The target is a bacterial transcription factor of the ArsR/SmtB family, and the binder is an antibody Fv.

Target sequence: MLNDNAEARDDAADPLDAIELQEMLLVLGDPVRFKIVKGLARLGEANCTRLDLPVSKSTATHHFQVLRNAGVISTRNEGTARLSTLREREMERRFPGFLKAVLQQQD

Starting Fv: VH: EVQLVESGGGLVQPGGSLRLSCAASGFDFDWYAMSWVRQAPGKGLEWVSLINKYDITYYADSVKGRFIISRDNSKNTLYLQMNSLRAEDTAVYYCARHEVNYPFSVWGQGTTVTVSS VL: DIQLTQSPSFLSASVGDRVTITCRASQGISSFLAWYQQKPGKAPKLLIYGASNLQSGVPSRFSGSGSGTEFKLTISSLQPEDFATYYCQQTYQVPPITFGQGTRLEIK

Computed backbone of the complex, before any changes:
């Protein structure tokens, strides 16, 4: 009930529908973006500070934007915090089994 | 109705094994992280183990190497295999469903494990 | 690991009283704190998540506040059904998820 920003989403095409698997692999292949995705899978929802990324805040902001533009994450404001989550159901719809296969692997 | 029901508790000697089950109903089980939380008699709550929707598992240090959490999404069931049991493992064991950010919004009624010689 | 310390451990109060329970974290946990109520022989019940968000179905006399290392649960006018043990929980660091030691609230 509370997380329904559906009106804005209804007006925009879902980037996951346009992205191909090869491009998604390039998006997730970056070490920082992969760490973001693994961290969000572990924590459920997080901002940059909670993920403890090994880059500057401006660099981290760039990587969040790349993931958001690809449709991998969504971000919301809560007070002064910007909290991101994986678009897990949408990723499963677009690329069945992909996210689970990637995240189950040990580094 | 969202419901979690634990079973498999009992009396066991130190060094023994037990397998707990938690039957889930009324929600999309595969899409939720699940935990075991225990409470020794007269004591507080202690988180034991977690398995997320990607089957990634985490354990409290006190049980690591002895307990194995698992899930069977086709049966909507969470498991806890407890090996090398010790007296300090005596507790009521709850299964619990995580929400986003890991608070526990749904709990079972608990099943009691007693480890005594 | 993040330790949570509740104060007081035991509290005696009367119906109608305003009650405050404090939870202190051993390091900063932002707002990743939840509060639970547990009655004897029952499973815990979620009251507050994200430090200050009231869980659906919880009476508005319950409120949560704080961030960082100090958090409070307040019951504005104590009712007979509020006599229970209360636990705080952090989820900032996972693993492990940790709980406070509990605060037992009894009728005076």
């Amino acid at each position: 009930m509370l997380n329904d920003n559906a009106e804005a989403r209804d007006d925009a095409a879902d980037p996951l529908d346009a992205i191909e698997l090869q491009e998604m692999l390039l998006v997730l292949g970056d070490p920082v973006r992969f760490k973001i995705v693994k961290g969000l899978a572990r924590l459920g929802e997080a901002n940059c500070t909670r993920l403890d990324l090994p880059v500057s805040k401006s660099t981290a902001t760039h990587h969040f934007q790349v993931l958001r533009n690809a449709g991998v994450i969504s971000t919301r404001n809560e007070g002064t915090a910007r909290l991101s989550t994986l678009r897990e159901r949408e990723m499963e719809r677009r690329f069945p089994g992909f996210l689970k296969a990637v995240l189950q692997q040990q580094d | 109705e969202v419901q979690l029901v634990e079973s498999g508790g009992g009396l066991v000697q130190p060094g023994g094994s037990l397998r707990l089950s938690c039957a889930a109903s009324g929600f999309d089980f595969d899409w939720y992280a699940m935990s075991w939380v225990r409470q020794a008699p007269g004591k507080g709550l202690e988180w034991v183990s977690l398995i997320n929707k990607y089957d990634i598992t985490y354990y409290a240090d006190s049980v690591k190497g002895r307990f194995i959490i698992s899930r069977d999404n086709s049966k909507n069931t969470l498991y806890l295999q407890m090996n090398s049991l010790r007296a300090e493992d005596t507790a009521v064991y709850y299964c619990a469903r995580h929400e986003v950010n890991y608070p526990f919004s749904v709990w079972g009624q608990g099943t009691t494990v007693t480890v005594s010689s | 690991d993040i330790q949570l310390t509740q104060s007081p451990s035991f509290l005696s109060a009367s119906v109608g009283d305003r009650v405050t329970i404090t939870c202190r974290a051993s390091q900063g946990i932002s707002s990743f704190l939840a509060w639970y109520q547990q009655k004897p022989g029952k499973a815990p019940k979620l009251l507050i998540y994200g430090a200050s968000n009231l869980q659906s179905g919880v009476p508005s006399r319950f409120s949560g506040s704080g961030s960082g290392t100090e958090f409070k649960l307040t019951i504005s006018s104590l009712q007979p059904e509020d006599f229970a043990t209360y636990y705080c929980q952090q989820t900032y660091q996972v693993p492990p998820i940790t709980f406070g030691q509990g605060t037992r609230l009894e009728i005076k």

The site spans the target's helical Leu40 to Leu43, the loop from Gly44 to Asn47, helical Thr49 and Arg50, strand residues from Glu78 to Leu86, and helical residues from Glu88 to Gln104. Binder residues are marked VH or VL and numbered sequentially along each chain; unmarked residues are the target's.

All structures and binding outcomes here are computed predictions, never assay measurements. Each trial mutates the incumbent, the best design so far, and is compared with it.

Q: In CDR-H2, VH Asp55 forms a salt bridge with Lys100. In CDR-L3, the backbones of VL Thr91 and Tyr92 hydrogen-bond to Arg50, which the tyrosine also leans on. Does VH Asp55→Met / VL Thr91→Ile / VL Tyr92→Gln enhance binding?

A: No, predicted binding is about the same, and the incumbent stays. The salt bridge and one backbone bond go, but VL Ile91 and Gln92 still hold Arg50, which may suffice.

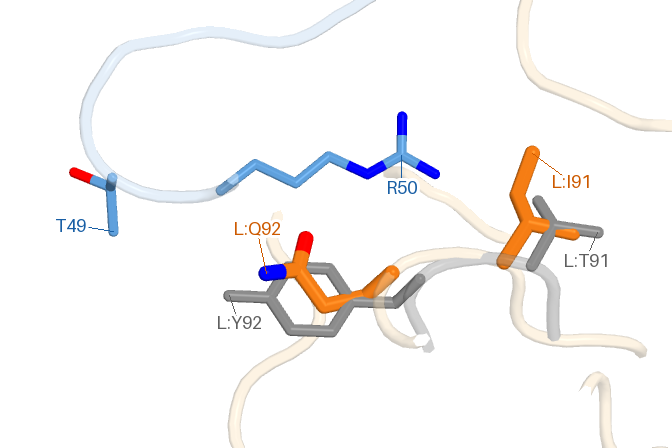
VL Tyr92→Gln and Thr91→Ile beside Thr49 and Arg50, with old side chains gray, new ones orange and target residues blue. Only one of the repeated predictions is pictured each time, with dashes for its possible hydrogen bonds; the text goes by what most predictions agree on, which may be fewer bonds.

Q: VH Tyr54 in CDR-H2 nestles against Ala41, Glu88, Leu99, Lys100 and Leu103, hydrogen-bonding to Glu88 and, through its backbone, Gln104. VH Tyr58 rests on Arg42, and VL Tyr92 on Arg50. Is VH Tyr54→His / VH Tyr58→Trp / VL Tyr92→Arg tolerated without loss of affinity?

A: No, predicted affinity falls sharply, and no reliable complex emerges. Histidine may underfill a largely hydrophobic pocket and arginine may repel Arg50, but the effects cannot be separated.

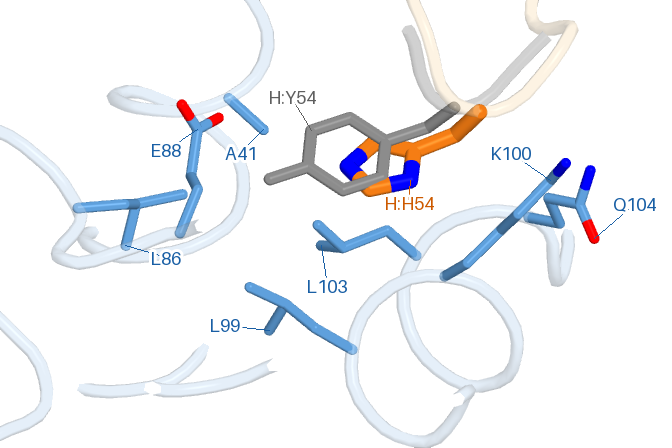
VH Tyr54→His, laid onto the incumbent's pose, near Ala41, Glu88, Leu99 and Leu103.

Q: VH Asn52 in CDR-H2 grazes Ala41. In CDR-H3, VH Asn101 hydrogen-bonds to Glu45, while VH Tyr102 lies on Arg42 and Leu43 and bonds to the Arg42 backbone. Which way does VH Asn52→Pro / Asn101→Arg / Tyr102→Asn shift affinity?

A: Neither way; affinity is likely unchanged, so the incumbent stands. VH Arg101 pairs with Glu45 and Glu78, and VH Asn102 bonds to the Arg42 and Leu43 backbones. Repulsion from nearby Arg76 and lost CDR-H2 contacts with Glu88 may offset these gains.

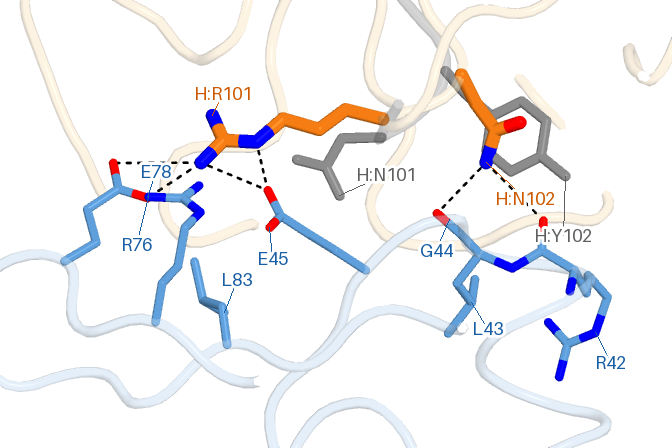
VH Asn101→Arg and Tyr102→Asn with Arg42, Leu43, Glu45, Arg76 and Glu78.

Q: VH Val100 in CDR-H3 touches Glu45, VH Tyr102 covers Arg42 and Leu43, and the backbone of VL Val94 in CDR-L3 bonds to Arg42. Is VH Val100→Lys / VH Tyr102→Arg / VL Val94→Ile neutral for binding?

A: No, it is predicted to be beneficial and becomes the incumbent. VH Arg102 bonds to the Ala41 and Arg42 backbones, VL Ile94 adds packing on Leu43, and VH Lys100 only skims the loop. Carbonyls at a helix end suit a positive hydrogen-bond donor, although no single mutation can take the credit.

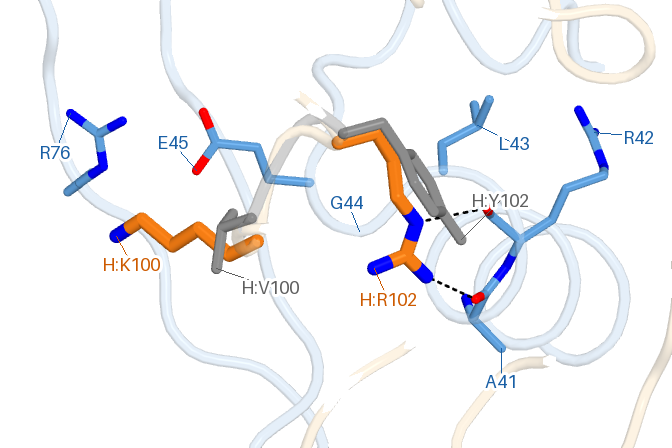
VH Tyr102→Arg and Val100→Lys beside Ala41, Arg42, Leu43 and Glu45.

Q: VH Tyr54 still sits among Ala41, Glu88, Leu99, Lys100 and Leu103. Would dropping VH Tyr54→Lys from the panel mean missing a better binder?

A: No, drop it; predicted binding declines steeply, with no trustworthy pose. This lone mutation shows that the position matters. Even with Glu88 nearby, a flexible, charged chain probably cannot replace a ring against the leucines.

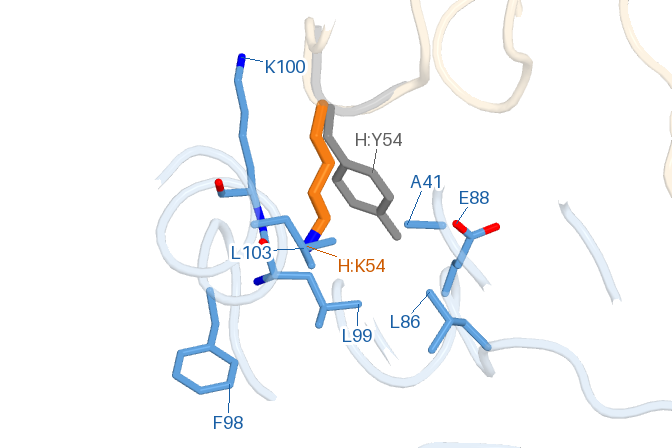
VH Tyr54→Lys, laid onto the incumbent's pose, among Ala41, Glu88, Leu99 and Leu103.

Q: VL Phe32 in CDR-L1 and VL Tyr92 both press on Arg50, while VL Ile94 contacts Arg42 and Leu43. Does VL Phe32→Trp / Tyr92→Thr / Ile94→Glu enhance binding?

A: No, modelled binding is greatly reduced and the pose becomes uncertain. A charge against Leu43 or less cover for Arg50 could be responsible, but neither is isolated.

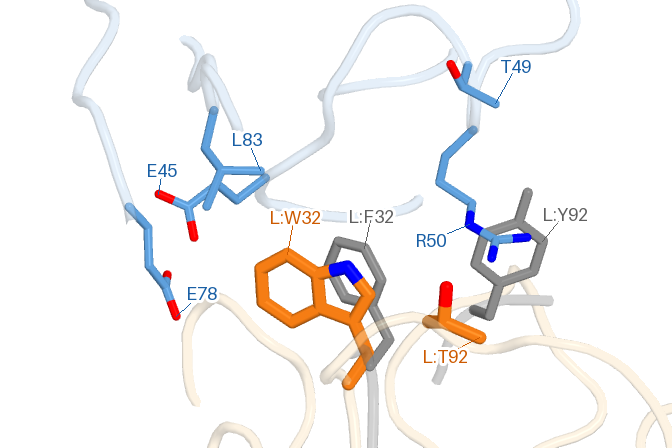
VL Phe32→Trp and Tyr92→Thr near Glu45, Thr49, Arg50 and Leu83.

Q: VL Phe32 rests on Arg50, and VL Thr91 bonds to it through the backbone. Is VL Phe32→Trp / Thr91→Val tolerated without loss of affinity?

A: Yes, predicted affinity even improves, making this the incumbent. VL Trp32 spreads across Glu45, Ala46, Arg50 and Leu83; VL Val91 keeps its backbone bond, though VL Tyr92 loses its own. The broader ring plausibly helps, and tryptophan alone is unlikely to explain the previous trial's collapse.

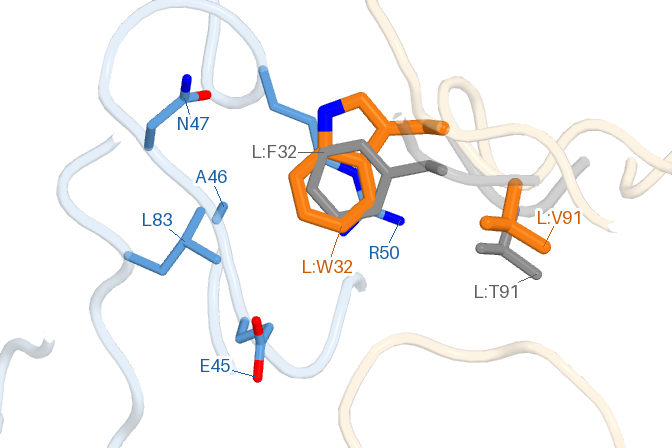
VL Phe32→Trp and Thr91→Val against Glu45, Ala46, Arg50 and Leu83.

Q: VH Ile56 in CDR-H2 lies against Leu103. Which way does VH Ile56→Val shift affinity?

A: Neither way; affinity is likely unchanged, and the incumbent remains. Valine only brushes Leu103 and Gln104, and VH Lys53 stops packing on Glu88, so these contacts seem to contribute little.

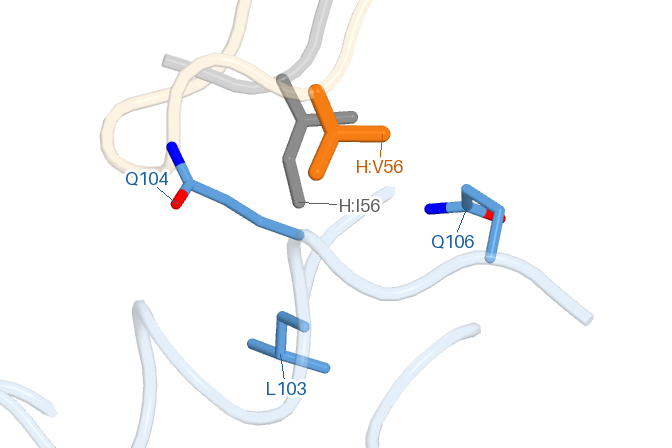
VH Ile56→Val near Leu103, Gln104 and Gln106.

Q: VH Asp28 in CDR-H1 pairs with Arg89, VH Arg102 bonds to the Ala41 and Arg42 backbones, and VL Ile94 touches Arg42 and Leu43. Is VH Asp28→Arg / VH Arg102→Asp / VL Ile94→Trp neutral?

A: No, it is predicted to be highly detrimental, leaving no dependable pose. Arginine would face Arg89, aspartate cannot donate side-chain bonds to carbonyls, and tryptophan may crowd Leu43. Any of these could contribute.

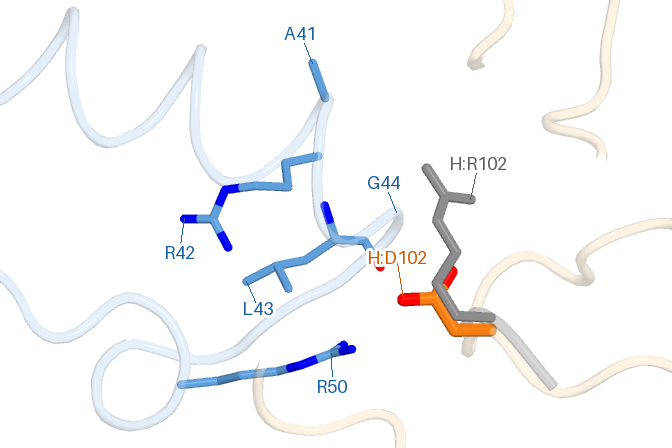
VH Arg102→Asp, laid onto the incumbent's pose, beside Ala41, Arg42 and Leu43.

Q: VH Asn101 now simply rests on Glu45. Would skipping VH Asn101→Pro mean missing a better binder?

A: No, skip it; predicted binding declines. Proline still touches Glu45, so the contacts do not explain the loss. Its rigid backbone may constrain CDR-H3 unfavorably.

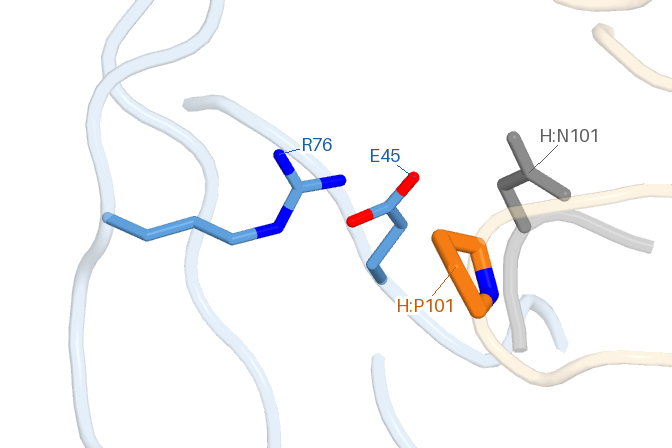
VH Asn101→Pro near Glu45 and Arg76.

Q: VH Asp55 pairs with Lys100, VH Ile56 touches Leu103, and VL Trp32 covers Glu45, Ala46, Arg50 and Leu83. Does VH Asp55→Gln / VH Ile56→Leu / VL Trp32→Tyr enhance binding?

A: No, it reduces predicted binding. VL Tyr32 hydrogen-bonds to Arg50 but gives up the wider patch, VH Leu56 meets Lys38, Gln104 and Gln106, and the salt bridge disappears. Bonds to Glu45 and Glu78 also go. Since the bridge was dispensable earlier, the smaller ring is a reasonable suspect.

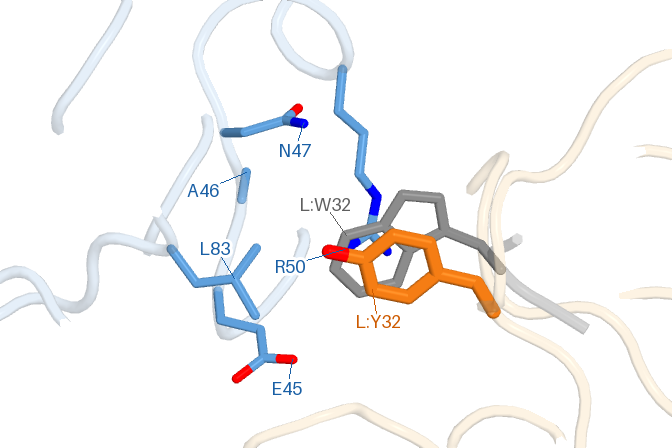
VL Trp32→Tyr with Glu45, Ala46, Arg50 and Leu83.

Q: VH Asp28 pairs with Arg89, VH Tyr54 occupies the pocket by Leu99 and Leu103, and VH Tyr58 leans on Arg42. Is VH Asp28→Tyr / Tyr54→Asp / Tyr58→Leu tolerated without loss of affinity?

A: No, much of the predicted affinity is lost, along with any credible pose. A short acid among leucines and beside Glu88 could be enough, though the other mutations may add to the damage.

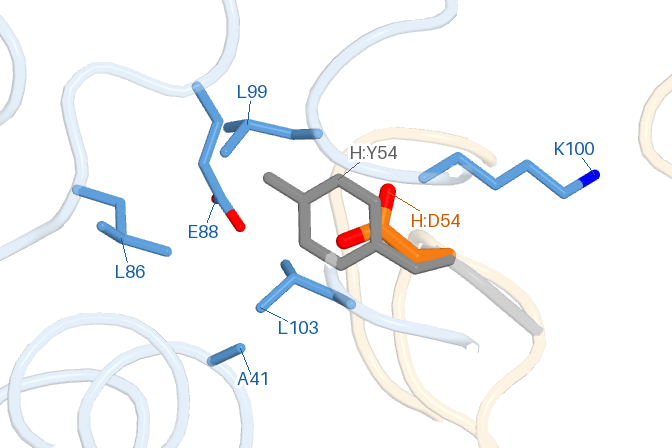
VH Tyr54→Asp, laid onto the incumbent's pose, near Glu88, Leu99 and Leu103.

Q: VH Lys100 now touches Thr85 and shares a backbone-to-backbone hydrogen bond with Glu45. Which way does the reversion VH Lys100→Val shift affinity?

A: Neither way; affinity is likely unchanged, so lysine stays. Valine keeps the backbone bond and settles on Gly44, while VL Tyr92 regains its bond to Arg50. The main chain seems to matter more here than the charge.

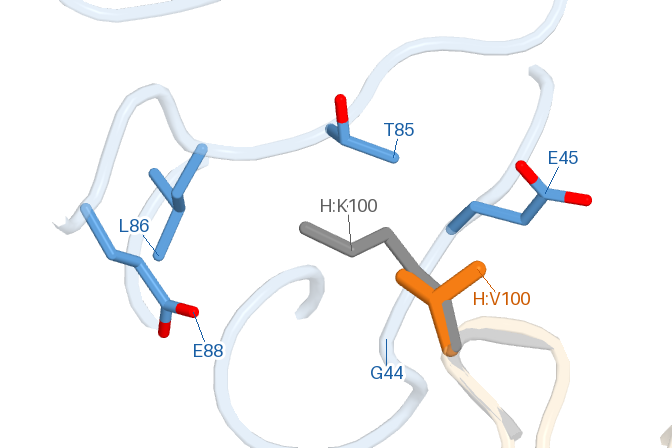
VH Lys100→Val beside Gly44, Glu45, Thr85 and Glu88.

Q: In CDR-H2, VH Lys53 lies on Glu88 and VH Ile56 on Leu103; VH Ser105 in CDR-H3 has no lasting target contact. Is VH Lys53→Ile / Ile56→Val / Ser105→Asp neutral?

A: No, it is predicted to be beneficial and takes over as incumbent. VH Ile53 still packs on Glu88, VH Asp105 makes no stable contact, and VH Tyr54 loses its Glu88 bond. The valine was neutral alone, which points toward the other mutations, but the contacts offer no explanation.

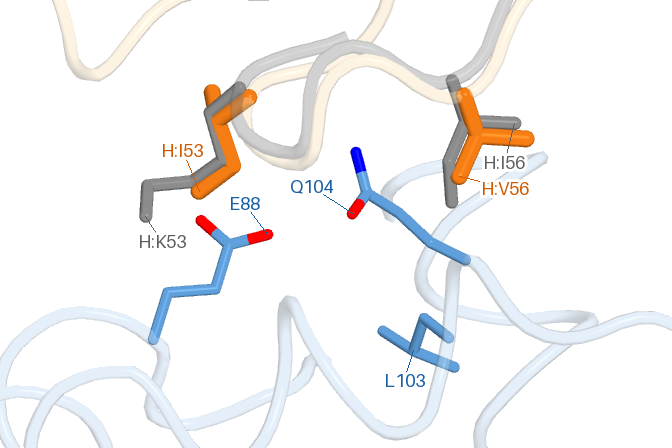
VH Ile56→Val and Lys53→Ile near Glu88, Leu103 and Gln104.

Q: VH Tyr54 packs against Ala41, Leu99, Lys100 and Leu103, while VL Tyr92 bonds to Thr49 and Arg50. Would dropping VH Tyr54→His / VL Tyr92→Asp mean missing a better binder?

A: No, drop it; predicted binding plunges and the pose is unreliable. Histidine's smaller, more polar ring again looks a poor fit, although the aspartate may share the blame.

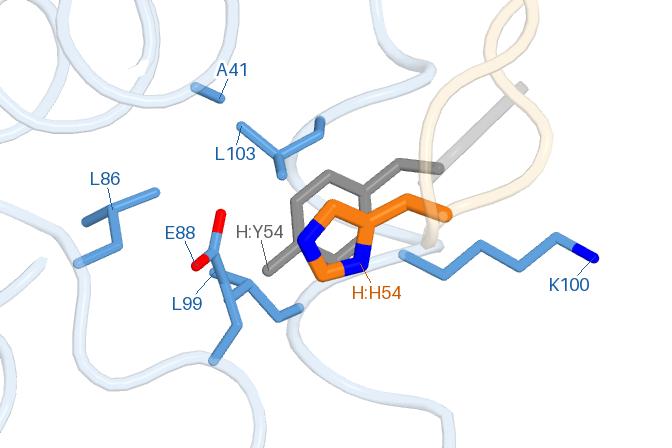
VH Tyr54→His among Ala41, Leu86, Leu99 and Leu103.

Q: VH Pro103 in CDR-H3 makes no sustained contact with the target. Does VH Pro103→Asn enhance binding?

A: Yes, it enhances predicted binding and becomes the incumbent. The asparagine also stays clear of the target, but VH Lys100 gains packing on Gly44 and Glu45. Removing proline may let the loop settle more closely.

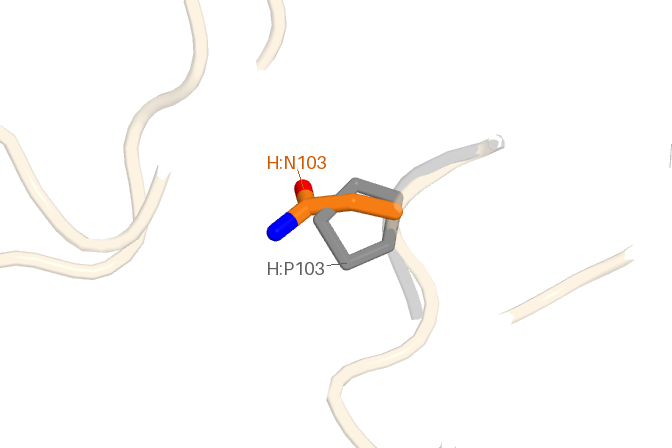
VH Pro103→Asn, with no target residue close enough to draw.

Q: VH Asp55 pairs with Lys100, VH Val56 touches Gln104, and VH Asn101 rests on Glu45. Is VH Asp55→His / Val56→Leu / Asn101→Arg tolerated without loss of affinity?

A: Yes, predicted affinity is essentially unchanged, and the incumbent holds. VH Leu56 reaches Leu103, and VH Arg101 bridges to Glu45 and Glu78. However, VH His55 forms no salt bridge, VH Lys100 trades Glu88 for Glu45, and both basic side chains approach Arg76. Gains and losses probably cancel.

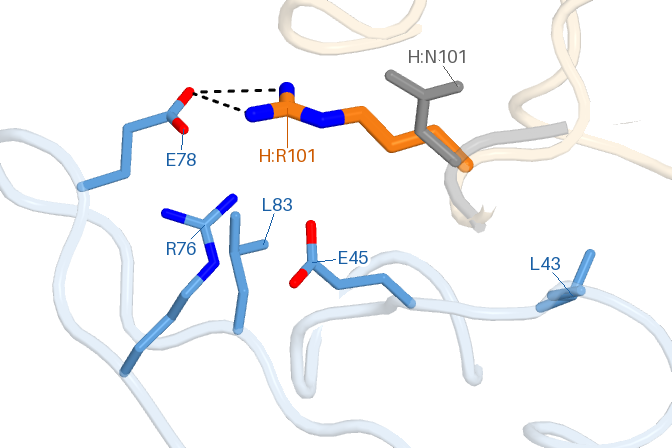
VH Asn101→Arg near Glu45, Arg76, Glu78 and Leu83.

The best design overall is the one completed by VH Pro103→Asn. It also carries VH Lys53→Ile / Ile56→Val / Val100→Lys / Tyr102→Arg / Ser105→Asp and VL Phe32→Trp / Thr91→Val / Val94→Ile. It is predicted to bind far better than the starting Fv, with a confidently modelled interface.

Final Fv: VH: EVQLVESGGGLVQPGGSLRLSCAASGFDFDWYAMSWVRQAPGKGLEWVSLINIYDVTYYADSVKGRFIISRDNSKNTLYLQMNSLRAEDTAVYYCARHEKNRNFDVWGQGTTVTVSS VL: DIQLTQSPSFLSASVGDRVTITCRASQGISSWLAWYQQKPGKAPKLLIYGASNLQSGVPSRFSGSGSGTEFKLTISSLQPEDFATYYCQQVYQIPPITFGQGTRLEIK

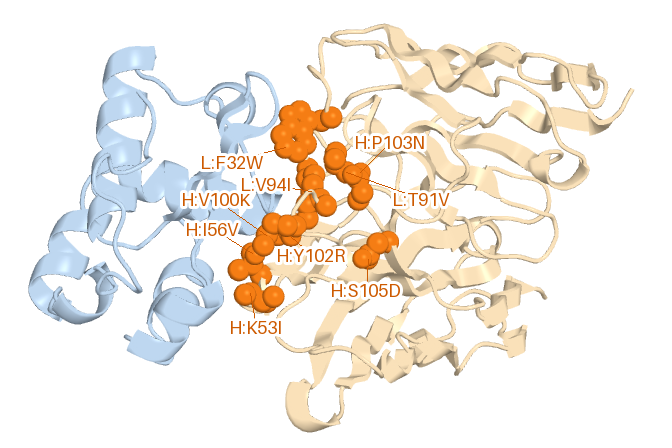
The final complex, with the target pale blue, the binder pale orange and side chains that differ from the start as orange spheres.

The predictions favor tyrosine at VH 54, against Ala41, Leu99 and Leu103; every variant replacing it fares far worse. They also favor, though in combined mutations, a broad tryptophan ring at VL 32 over Arg50 and Leu83, a hydrogen-bond donor such as arginine at VH 102 for the Ala41 and Arg42 backbones, and isoleucine at VL 94 against Leu43.

Backbone bonds from VH 100 to Glu45 and from VL 91 to Arg50 survive different side chains. VH Asp28 and Trp31 meet the helix around Arg89, and VH Tyr58 covers Arg42, though none is tested alone. VH 55 and 56 appear permissive.

In these models, the things to avoid are charged or smaller polar residues at VH 54, proline at VH 101 or 103, and probably charge reversals at VH 28 or 102. Extra salt bridges to Glu45 and Glu78, close to Arg76, bring no predicted net gain in the combinations tried.